Engineer: What surface does this nanobody cover on its target, a DUF4325 domain-containing protein from Hyphomicrobiales?

Target: MTALSAHTGSLPKRNSAIDQVDVGRDFSKTTGGRYRKLGPFSGEQFRQEWLVPKMKSAIETGERFRVRIDTVSRSYQPSFLDEAFAGLVRDEGFSKPDVQRLLVIVSDEPRFQKYKALAESYINSVN

Starting binder: QVQLQESGGGLVQAGGSLRLSCTVSGRTFSLKTLGWFRQAAGKGREFVAAMRWSDGKTYHTDSVKGRFTISKDSAKNTMYLQMNSLKPEDTAVYYCAHSYAYNKPGEEKRYDNWGQGTQVTVSS

Analyst: It covers helices and adjoining loops, around target Lys56 to Gly62 and Val89 to Arg101, where many side chains are charged. Numbering is sequential along each chain. All structures and binding effects here are computed predictions, not laboratory measurements.

Engineer: Does the R27D candidate, changed in CDR1, retain less affinity than the starting design?

Analyst: Yes, far less is predicted. Binder Arg27 rests against target Glu60, while the variant has no reliable placement. Aspartate may repel that glutamate.

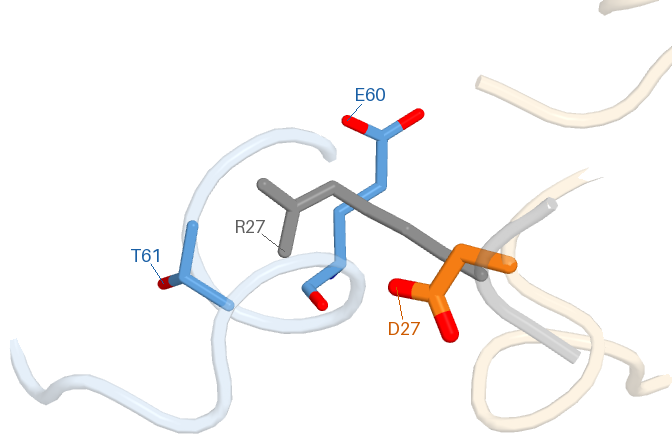
R27D near target Glu60 and Thr61, with the old side chain gray, the new one orange and target residues blue. Here and below, any dashes link polar atoms that lie close in one sampled model; the text goes by what most predictions agree on, which may be fewer bonds.

Engineer: After Y102T in CDR3, does the binder bind more or less avidly?

Analyst: Far more avidly, by prediction, so it carries forward. Like tyrosine, threonine touches target Ser95 and shares a backbone hydrogen bond with target Gly93. New backbone bonds join binder Phe29 to target Glu60 and binder Asn103 to Gly93, though binder Gln1 and Ser30 lose packing. The smaller residue may let the loops settle better.

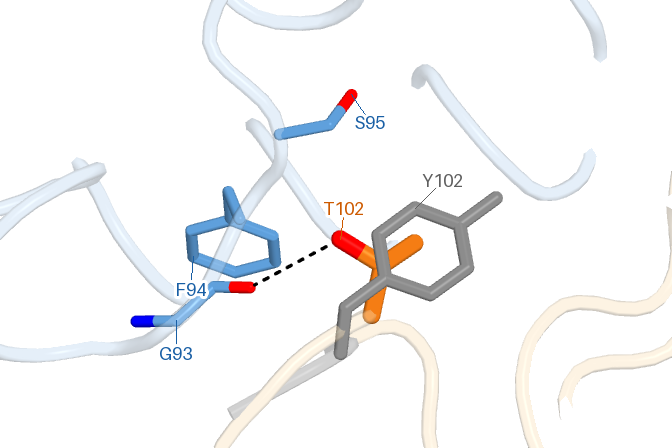
Y102T beside target Gly93, Phe94 and Ser95.

Engineer: What consequence does D112E in CDR3 have?

Analyst: Predicted binding becomes weaker. Either acid forms a salt bridge with target Lys56, but the new backbone bonds from binder Phe29 and Asn103 disappear. Glutamate's extra length may shift the binder.

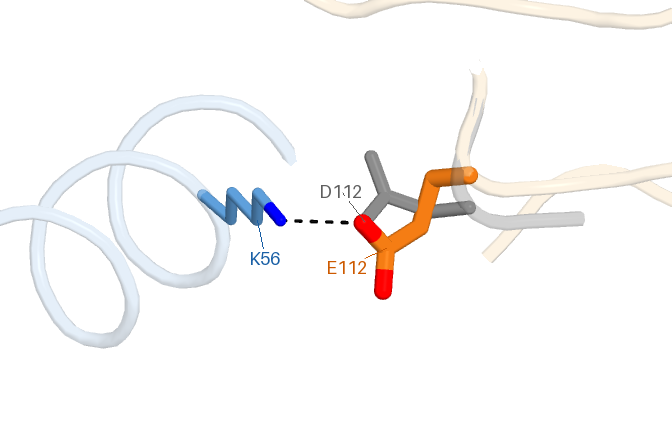
D112E beside target Lys56.

Engineer: What's the binding verdict on Y100L in CDR3?

Analyst: Unfavorable: weaker modelled binding. Leucine keeps tyrosine's packing against target Lys56, Ile59 and Glu60, but binder Gln1 and Phe29 lose their backbone bonds to Glu60. The broad ring may help position those residues.

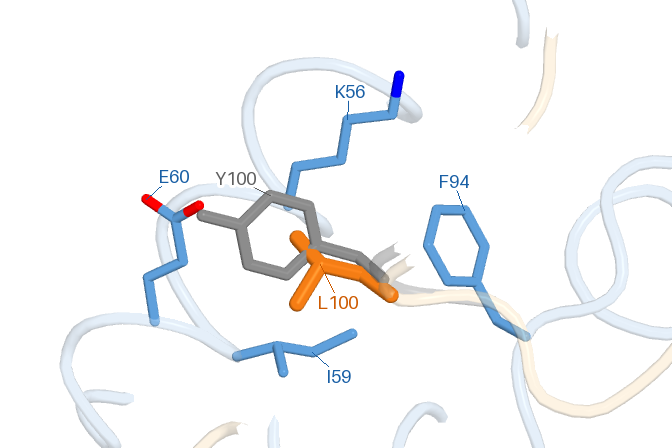
Y100L among target Lys56, Ile59, Glu60 and Phe94.

Engineer: With K104H in CDR3, does the binder still hold on as well?

Analyst: No, it is expected to hold less well. Binder Lys104 lies against target Asp91, whereas histidine only grazes that area, and binder Phe29 loses its backbone bond. A long, positive side chain probably suits the aspartate better.

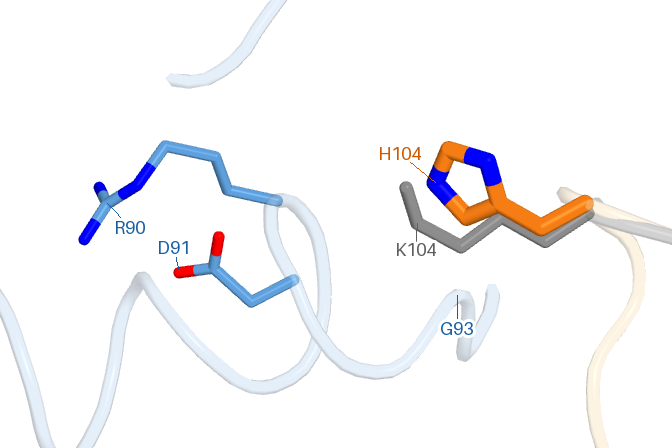
K104H near target Arg90, Asp91 and Gly93.

Engineer: Could A101N in CDR3 weaken the interaction?

Analyst: Yes, a large loss is predicted. Binder Ala101 sits against target Gly93, and asparagine yields no dependable binding arrangement. There may be room for little more than a methyl group.

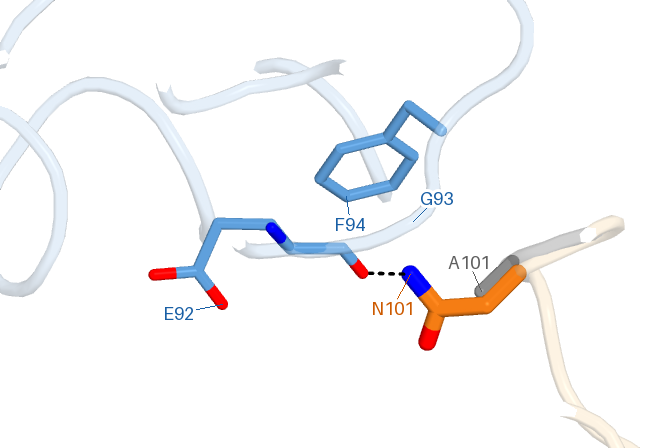
A101N near target Glu92, Gly93 and Phe94.

Engineer: Does K32R in CDR1 leave less affinity than the best design so far has?

Analyst: No, predicted affinity rises, and it joins Y102T. Both residues touch target Ile59 and form a salt bridge with target Asp98, near the target's like-charged Arg101. Binder Gln1, Phe29 and Ser30 gain packing, while Phe29 loses its backbone bond and its contact with target Gly62. These trades don't clearly explain the gain.

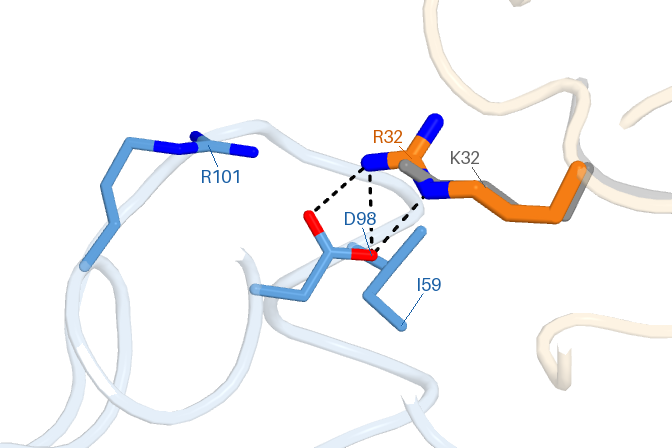
K32R beside target Ile59, Asp98 and Arg101.

Engineer: After D112W, is binding more or less avid?

Analyst: Less avid, the prediction suggests. Tryptophan touches target Lys56 and hydrogen-bonds to target Glu60, but gives up aspartate's salt bridge, and binder Gln1 loses its hold on Glu60. The new contacts apparently don't compensate.

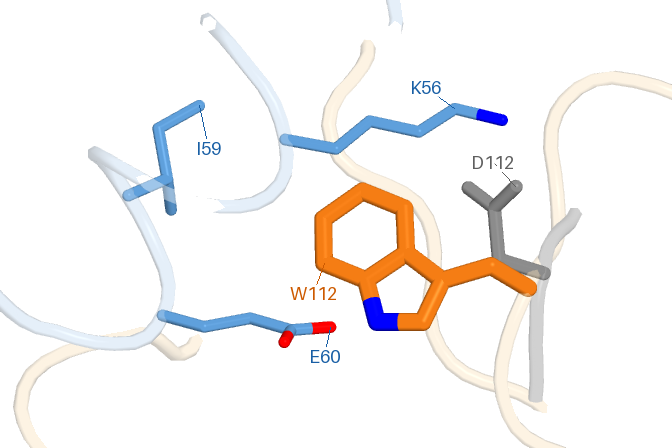
D112W near target Lys56, Ile59 and Glu60.

Engineer: What does Y100E do to binding?

Analyst: Computed binding becomes far weaker, with no trustworthy placement. In the best design so far, binder Tyr100 hydrogen-bonds to target Glu60 as well as packing along its helix. Glutamate removes the ring and probably brings like charges together.

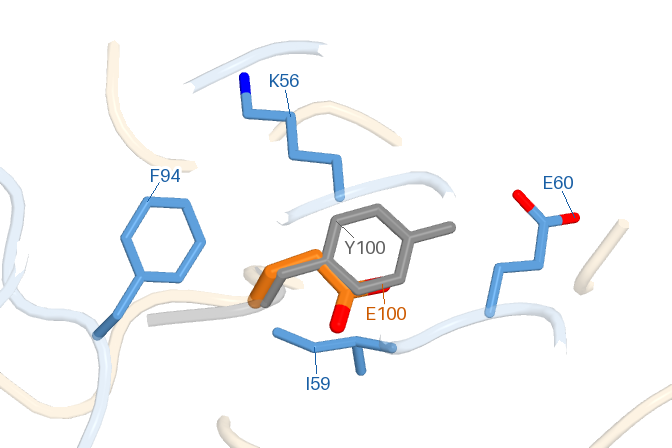
Y100E laid onto the earlier design's pose, with target Lys56, Ile59, Glu60 and Phe94.

Engineer: And the verdict on Y100Q?

Analyst: Unfavorable: much weaker predicted binding. Glutamine bonds to the backbone of target Lys56 and still touches target Ile59, but loses tyrosine's contacts with target Glu60. Since glutamine is neutral, this position seems sensitive to more than charge.

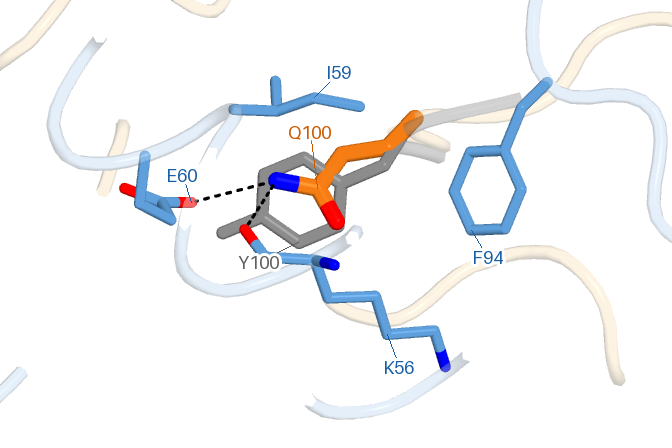
Y100Q among target Lys56, Ile59, Glu60 and Phe94.

Engineer: Does the A101D candidate hold onto the target as well as before?

Analyst: No, its predicted hold is far poorer. Alanine's contact with target Gly93 gives way to an uncertain placement. As with asparagine, crowding is plausible, and nearby target Glu92 may add repulsion.

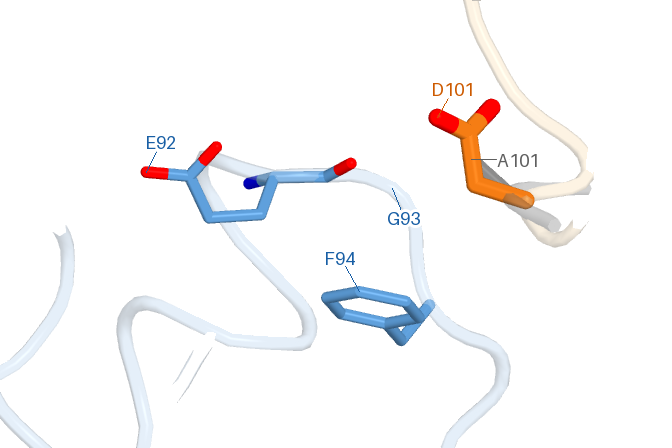
A101D near target Glu92, Gly93 and Phe94.

Engineer: Could R27K weaken the interaction?

Analyst: Unlikely; modelled binding stays similar. Lysine leans on target Glu60 as arginine does, suggesting that either long, positive side chain serves. The binder keeps Arg27.

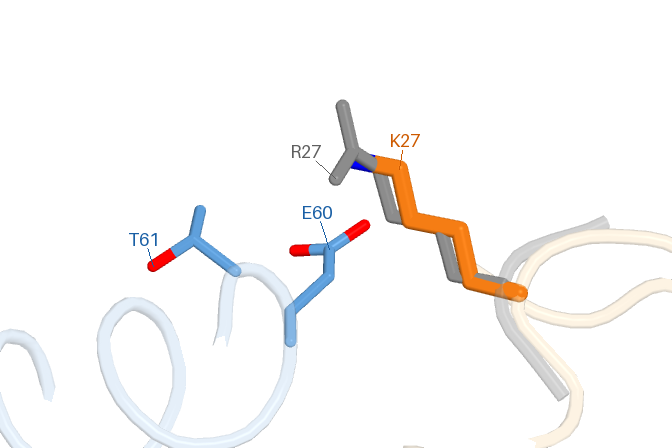
R27K near target Glu60 and Thr61.

Engineer: Does the Y100N candidate retain less affinity than the best design so far?

Analyst: Yes, far less, as computed. Asparagine keeps the hydrogen bond to target Glu60 and touches target Lys56, Ile59 and Phe94, but no longer packs against Glu60. That bond apparently cannot stand in for the ring's broad surface.

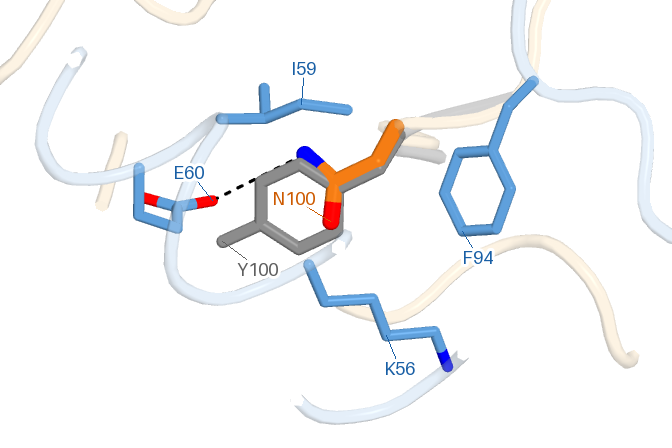
Y100N among target Lys56, Ile59, Glu60 and Phe94.

Engineer: After F29Y in CDR1, does it bind more or less avidly?

Analyst: Apparently neither; predicted binding is about unchanged. The added hydroxyl comes with a hydrogen bond to the backbone of target Glu60, but contact with target Thr61 goes, perhaps an even trade. The binder keeps Phe29.

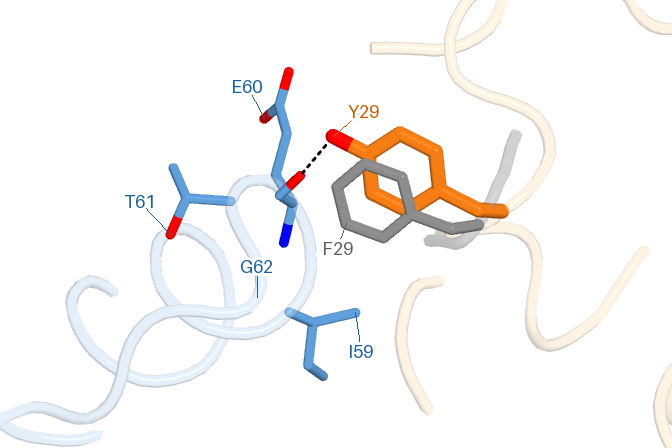
F29Y beside target Ile59, Glu60, Thr61 and Gly62.

Engineer: What consequence does R110H in CDR3 have?

Analyst: Predicted binding becomes stronger, and the substitution is kept. Histidine still rests on target Glu92 but loses arginine's hydrogen bonds to the backbone of target Asp91 and Glu92. Meanwhile binder Tyr100 reaches target Phe94, and binder Lys104 reaches target Gly93. The shorter side chain may let CDR3 sit closer.

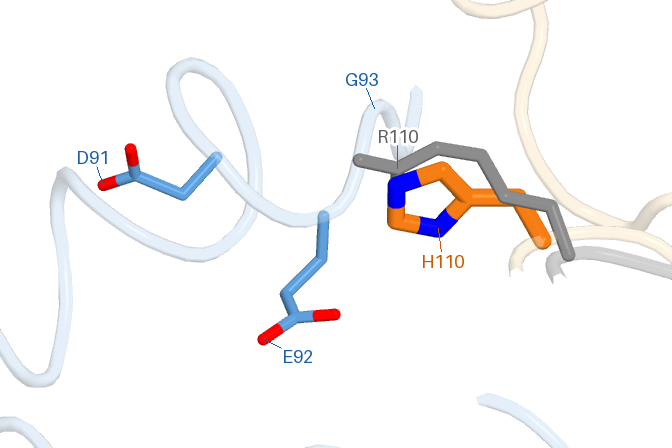
R110H beside target Asp91, Glu92 and Gly93.

Engineer: What's the binding verdict on R32S?

Analyst: Unfavorable: far weaker binding is expected, and no convincing complex emerges. Binder Arg32 pairs with target Asp98, and short, neutral serine cannot supply that salt bridge, which probably explains the loss.

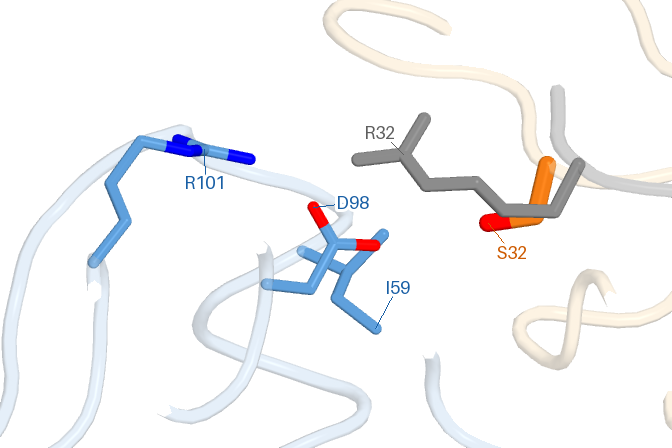
R32S near target Ile59, Asp98 and Arg101.

Engineer: Which design is best overall?

Analyst: Y102T+K32R+R110H, with far better predicted binding than the start and a confidently modelled interface.

Final binder: QVQLQESGGGLVQAGGSLRLSCTVSGRTFSLRTLGWFRQAAGKGREFVAAMRWSDGKTYHTDSVKGRFTISKDSAKNTMYLQMNSLKPEDTAVYYCAHSYATNKPGEEKHYDNWGQGTQVTVSS

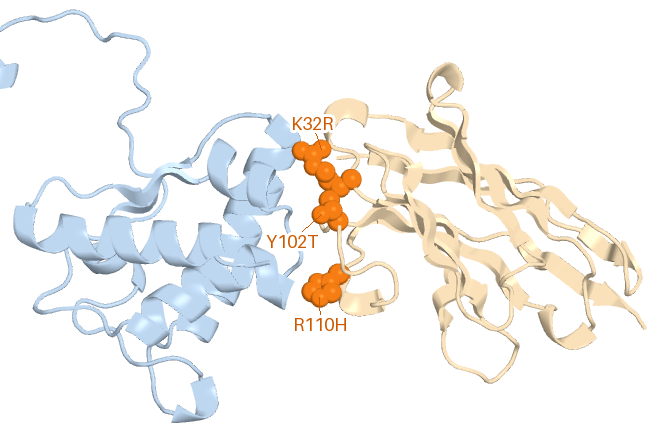
The final complex, with the target pale blue, the binder pale orange and side chains that differ from the start as orange spheres.

Engineer: So what does this target want from a binder?

Analyst: In CDR3, the predictions favor aromatic Tyr100 across target Lys56, Ile59 and Glu60, and small Ala101 against target Gly93. They prefer threonine to tyrosine at binder position 102 and histidine to arginine at 110, possibly because the loop fits better.

They also favor matched charges: binder Arg32 with target Asp98, binder Asp112 with target Lys56, binder Lys104 near target Asp91, and arginine or lysine at binder position 27 near target Glu60. Binder position 29 accepts phenylalanine or tyrosine.

On the binder, they argue against acids at 27, 100 or 101, leucine or amides at 100, extra bulk at 101 or 112, histidine at 104 and serine at 32.